A binder to this site on the PWI domain-containing protein from Ditrysia faced a problem of mixed chemistry: a largely helical surface that set hydrophobic side chains between a run of acids and a group of bases. All structures and binding outcomes here were computed predictions, not assay measurements.

Target sequence: MEKKIRPWINKKIIEYIGEPEPTLVDFICNKVEAGSAPQGILDDVQMVLDEEAEVFVVKMWRLLIYELEAKRAGLHK

Starting antibody Fv: VH: QVQLVQSGAEVKKPGASVKVSCKASGYTFTSHQIHWVRQAPGQGLEWMGDIRPKNGNTKYNEKFRGKATMTSDTSASTAYMELSSLRSDDTAVYYCARGSGRIHAMDYWGQGTTVTVSS VL: DIVMTQSPSTLSASVGDRVTITCKASQDDLGLIAWYQQKPGKAPKLLISDISILASGVPSRFSGSGSGTEFTLTISSLQPDDFATYFCQQYDLVLSTFGQGTKLEIK

Predicted starting complex, target first:
């Protein structure tokens, strides 16, 4: 999870904010690792990403599902 | 009942500017982005950028940064796009469109404004 | 930047045919994909958002699917009103990109 999800989160935060924000990236990653629901993460990031927060969370959740399916199928080597 | 009505067709000379308006009705103007989309004659759709009327924030396709300026007037429920330093290859139909309240699909479109740039 | 490439550029078909239009992204950006229909002289009309969600008032013969870099619009039984140009759109936090369009013509 962290090897694929964290780099993606960091990239998207840089694209939106224009600069690295490692504290926000850590916060989001910790929420995902703790098993937080997508809506809870959306509420938390909305203050920073505003109306773009939903696009961010939807894409992050798709990446998470991809990684879980790839792990179950043995595609990570 | 959502409606976006754009200003009329424009004919301009190279070097001039043009300001296209997009008047919204039938919904809360500040609750949705307004996108601007270009379609040159016989060509496809090209996203130019958007404006969030709630706070005036804009996002631009880099191709149009410096060419297009997007603004809005919340008291008039109207979005504007100004094109500067017009060239003949700016000849196109320009659409405004409302972003949906989630995921930014463009659910309602204006009728389009034809801008013709000719000497 | 993501480039969206549609295929075919032109499609000839008859009323009642099943047609499929494909949109390919230059890279997997975890696609949020919309599809639009445009008739000559008219503004585009939203058909599908978020890959597969039918917009209000759009006939159920339209459907969308896809994942990764490949997305499709399918019309299950073509009607006379469906002859038009179709565009896909991909969107992200800061950018939105249209495919070049597919013209659907009467055979």
């Amino acid at each position: 999870m962290e090897k694929k999800i964290r780099p993606w989160i960091n990239k998207k935060i840089i694209e939106y904010i224009g600069e690295p924000e490692p504290t926000l990236v850590d916060f989001i990653c910790n929420k995902v690792e703790a098993g937080s629901a997508p809506q809870g993460i959306l509420d938390d990031v909305q203050m920073v990403l505003d109306e773009e927060a939903e696009v961010f969370v939807v894409k992050m959740w798709r990446l998470l599902i991809y990684e879980l399916e790839a792990k179950r199928a043995g595609l990570h080597k | 009942q959502v409606q976006l009505v754009q200003s009329g067709a424009e004919v301009k000379k190279p070097g001039a500017s043009v300001k296209v308006s997009c008047k919204a009705s039938g919904y809360t103007f500040t609750s949705h982005q307004i996108h601007w989309v270009r379609q040159a004659p016989g060509q496809g759709l090209e996203w130019m950028g958007d404006i969030r009327p709630k706070n005036g924030n804009t996002k631009y396709n880099e191709k149009f940064r410096g060419k297009a300026t997007m603004t809005s007037d919340t008291s008039a429920s109207t979005a504007y796009m100004e094109l500067s330093s017009l060239r003949s290859d700016d000849t196109a139909v320009y659409y405004c469109a409302r972003g949906s309240g989630r995921i930014h699909a463009m659910d309602y479109w204006g009728q389009g404004t034809t801008v013709t740039v000719s000497s | 930047d993501i480039v969206m490439t549609q295929s075919p550029s032109t499609l000839s078909a008859s009323v009642g045919d099943r047609v499929t239009i494909t949109c390919k992204a230059s890279q997997d950006d975890l696609g949020l994909i919309a599809w639009y229909q445009q008739k000559p002289g008219k503004a585009p009309k939203l058909l599908i958002s978020d890959i597969s969600i039918l917009a209000s008032g759009v006939p159920s013969r339209f459907s969308g699917s896809g994942s990764g870099t490949e997305f499709t619009l399918t019309i299950s039984s073509l009607q006379p009103d469906d002859f038009a140009t179709y565009f896909c759109q991909q969107y992200d936090l800061v950018l939105s990109t249209f495919g070049q369009g597919t013209k659907l013509e009467i055979k």

Numbering ran sequentially along each chain. HC and LC mark the binder's heavy and light chains, and residues without either label belong to the target. Each mutant was compared with the parent sequence, the best design up to that point.

HC R52Y was predicted to weaken the interaction. In CDR-H2, HC Arg52 had formed salt bridges with target Asp50, Glu51 and Glu52. Neutral tyrosine could not pair those charges, a loss that probably went uncompensated in this background, although the mutant could not be placed reliably.

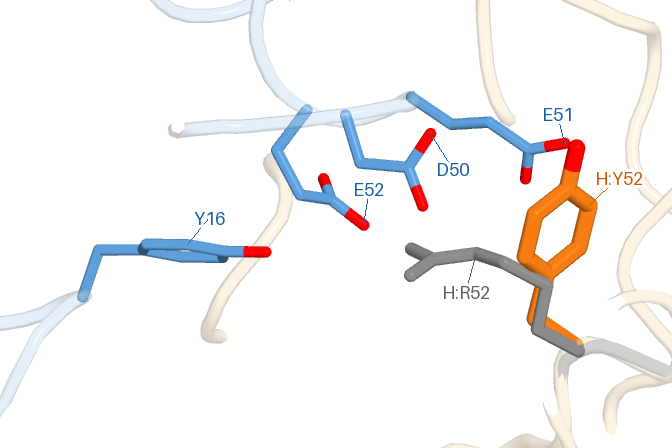
HC R52Y laid onto the parent pose, with the old side chain gray, the new one orange, and target Tyr16, Asp50, Glu51 and Glu52 blue. The close-ups each come from a single predicted structure, whose polar contacts are dashed; the description keeps to bonds found in a majority of the models.

HC H104R with LC L93R was judged worse in modelled binding. HC His104 had rested against Glu51 and Val55, and LC Leu93 against Tyr16, Val55 and Phe56. No dependable pose emerged. A charge on that hydrophobic patch may have been costly, but the two effects could not be separated.

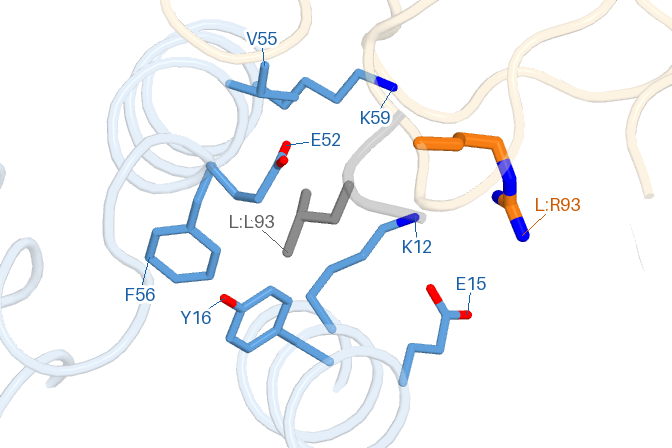
LC L93R laid onto the parent pose, near target Tyr16, Val55 and Phe56.

With HC R102P, binding was expected to decrease. HC Arg102, in CDR-H3, had both lain against Glu54 and paired with its charge. Proline removed the positive charge and may also have constrained the loop, though the new geometry was uncertain.

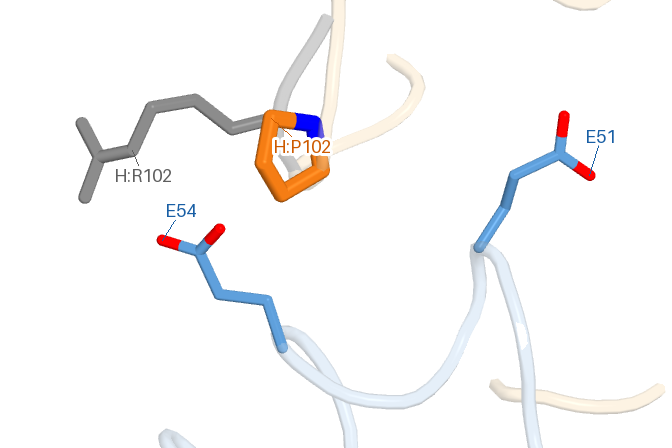
HC R102P with target Glu51 and Glu54.

Following HC Q33R, the target was predicted to be bound less well. HC Gln33, in CDR-H1, had only grazed Glu51 and Glu52. Arginine might seem suited to those acids, but it yielded no trustworthy pose, and the contacts did not explain the loss.

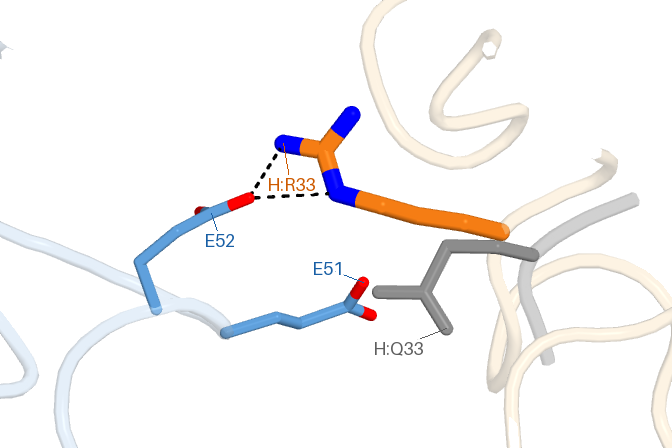
HC Q33R with target Glu51 and Glu52.

The HC H104V mutant was expected to bind less avidly than the parent sequence. Its contacts were unresolved, but a short, branched valine probably could not reproduce the fit of the polar histidine ring against Glu51 and Val55.

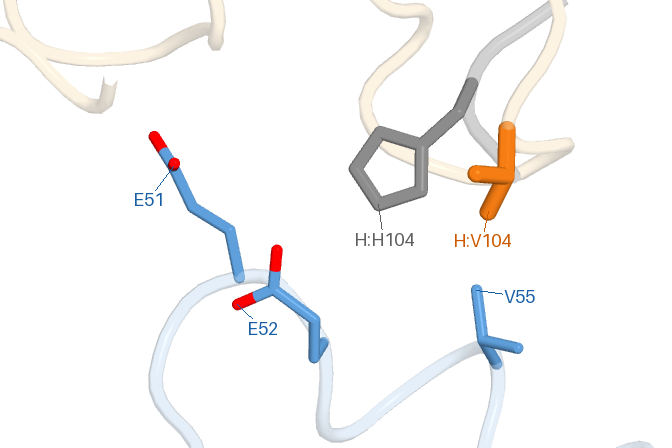
HC H104V with target Glu51, Glu52 and Val55.

With HC R102W and LC G31D, the modelled interaction lost strength. Tryptophan gave up the salt bridge to Glu54, while aspartate replaced a CDR-L1 glycine that had made a backbone hydrogen bond to Arg62. Lost charge or lost backbone freedom could have been responsible, and no firm structure distinguished them.

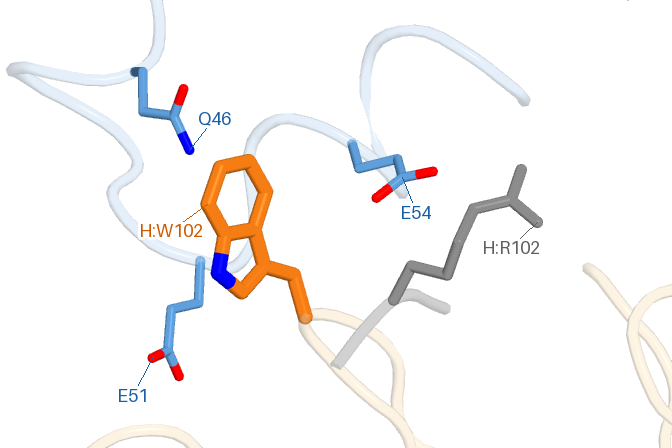
HC R102W laid onto the parent pose, near target Gln46, Glu51 and Glu54.

LC L93N ranked below the parent sequence in predicted binding. Asparagine is close to leucine in size but polar, which suggested that this CDR-L3 position needed a nonpolar surface against Tyr16, Val55 and Phe56. Where the amide lay remained unclear.

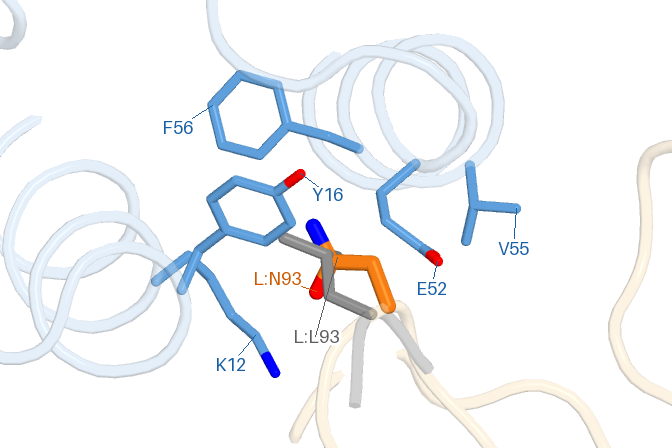
LC L93N with target Tyr16, Val55 and Phe56.

Once LC D29Q and LC L32E were introduced, binding was expected to fall. LC Asp29 had formed salt bridges with Lys12 and Lys59, and LC Leu32 had leaned on Val55 and Lys59. The mutant had no reliable pose, but removing the first charge or placing another beside Val55 could each have hurt.

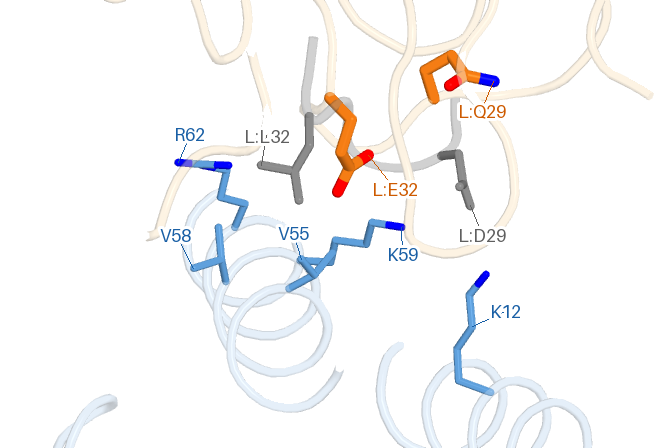
LC L32E and LC D29Q with target Lys12, Val55, Val58 and Lys59.

After HC H104S and LC V94T, the predicted hold on the target was weaker. Serine offered less surface to Glu51 and Val55, and threonine put a hydroxyl where LC Val94 had met Tyr16. Either may have impaired packing, though the new contacts could not be assigned.

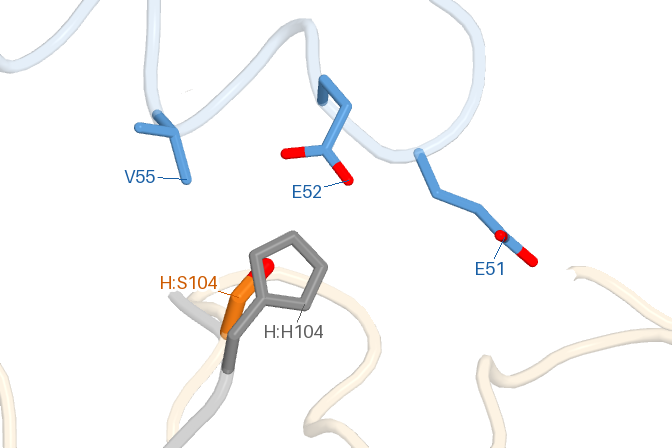
HC H104S with target Glu51, Glu52 and Val55.

The LC L93W mutant was predicted to bind less tightly. Although hydrophobic, tryptophan gave no convincing arrangement where leucine had met Tyr16, Val55 and Phe56. Taken with the asparagine result, this suggested that size and shape mattered here as well as polarity.

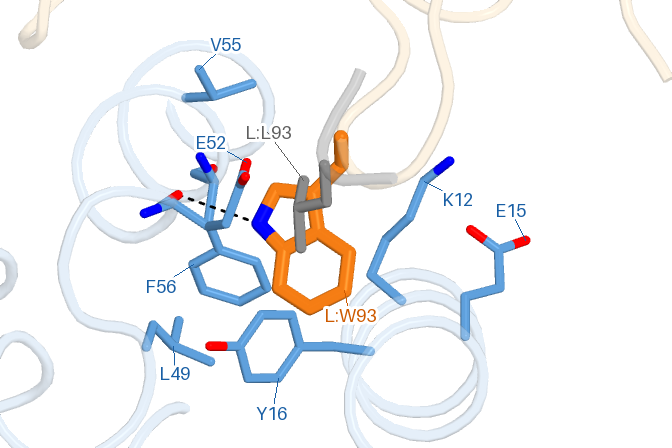
LC L93W with target Tyr16, Leu49, Val55 and Phe56.

HC H104T with LC L32F weakened the computed interaction. Both original side chains had touched Val55. Threonine may have been too short, or phenylalanine too bulky, but with paired substitutions and an uncertain pose neither could be singled out. The starting design remained the parent sequence.

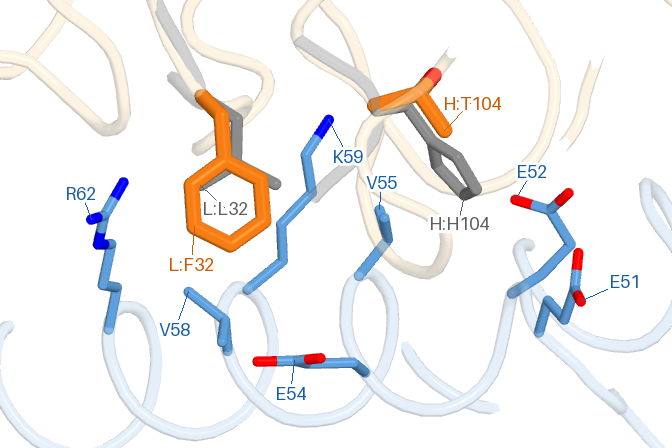
LC L32F and HC H104T laid onto the parent pose, near target Glu51, Val55 and Lys59.

HC R52Y with LC L32I was judged better in predicted binding. HC Tyr52 lost the arginine's salt bridges but still lay against Glu51, while LC Ile32 kept Val55 and Lys59 and also reached Val58. Elsewhere, HC Asn55 and HC Asn57 gained hydrogen bonds to Glu51, and LC Tyr91 settled against Glu52. Because HC R52Y alone had fared worse, isoleucine evidently made the difference in this pairing, perhaps by fitting the helix more closely, although it was never tried alone. Both substitutions entered the parent sequence.

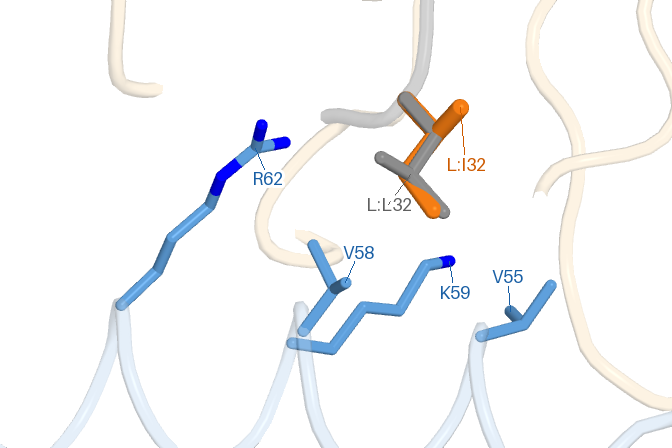
LC L32I with target Val55, Val58, Lys59 and Arg62.

With HC N55H and LC D29W, binding was expected to drop sharply. HC Asn55 had hydrogen-bonded to target Asp50 and Glu51, and LC Asp29 had paired with Lys12 and Lys59. The larger rings may have disrupted both polar networks at once, but no credible pose confirmed this. Neither substitution was kept.

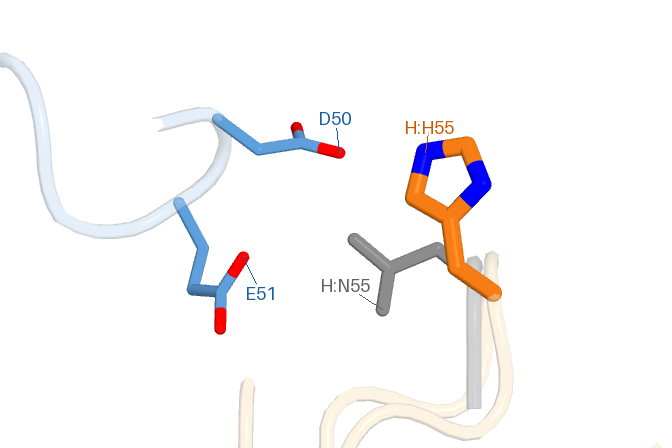
HC N55H laid onto the parent pose, near target Asp50 and Glu51.

Following HC I103L, the target was predicted to be bound better. In the parent sequence, HC Ile103 of CDR-H3 had merely brushed Val55, whereas leucine packed against both Glu54 and Val55. HC Asn57 also gained a hydrogen bond to Tyr16. Moving the branch point outward probably improved the fit, and the substitution was retained.

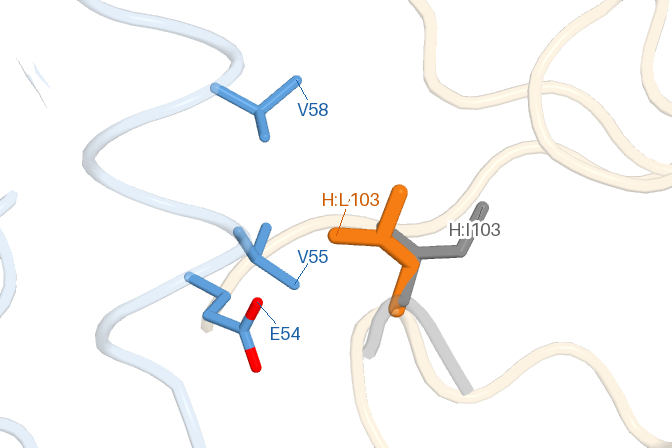
HC I103L with target Glu54, Val55 and Val58.

The mutant carrying HC K54R and LC V94A was expected to bind more avidly. Arginine preserved the lysine's salt bridge to target Asp50, alanine preserved the valine's contact with Glu15, and LC Leu93 gained packing against Lys12. A smaller neighbour may have let that leucine shift, but neither substitution could be credited separately. Both were kept.

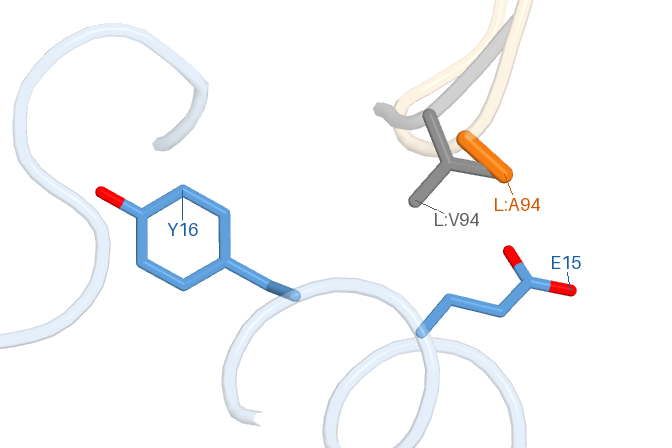
LC V94A with target Glu15 and Tyr16.

This was the best design overall, far ahead of the start in predicted binding and with a confidently modelled interface. It carried HC R52Y, HC K54R, HC I103L, LC L32I and LC V94A.

Final sequence: VH: QVQLVQSGAEVKKPGASVKVSCKASGYTFTSHQIHWVRQAPGQGLEWMGDIYPRNGNTKYNEKFRGKATMTSDTSASTAYMELSSLRSDDTAVYYCARGSGRLHAMDYWGQGTTVTVSS VL: DIVMTQSPSTLSASVGDRVTITCKASQDDLGIIAWYQQKPGKAPKLLISDISILASGVPSRFSGSGSGTEFTLTISSLQPDDFATYFCQQYDLALSTFGQGTKLEIK

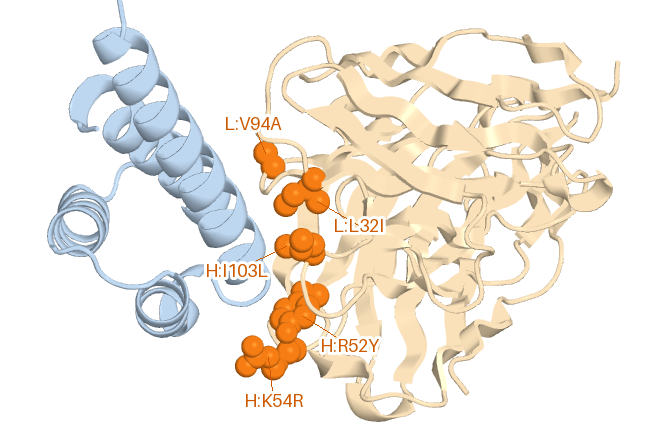
The whole final complex, with the target pale blue, the binder pale orange, and side chains that differ from the start as orange spheres.

The predictions favored medium-sized aliphatic side chains around target Val55, namely HC Leu103, LC Ile32 and LC Leu93, with LC Leu30 covering Trp8 and Leu63. Complementary charges flanked this centre. HC Arg54, HC Lys59 and HC Arg102 met target Asp50, Glu52 and Glu54, respectively, while LC Asp29 and LC Asp92 met target Lys12 and Lys59, and LC Asp50 met Arg62. Glu51 was served by the rings of HC Tyr52 and HC His104 and by hydrogen bonds from HC Asn55 and HC Asn57.

The predictions disfavored polar or oversized residues at LC 93, replacement of HC His104, proline at HC 102 and arginine at HC 33. Losing LC Asp29 also looked unfavorable, though it was tested only alongside other substitutions. Tyrosine at HC 52 was favored only in the company of LC Ile32.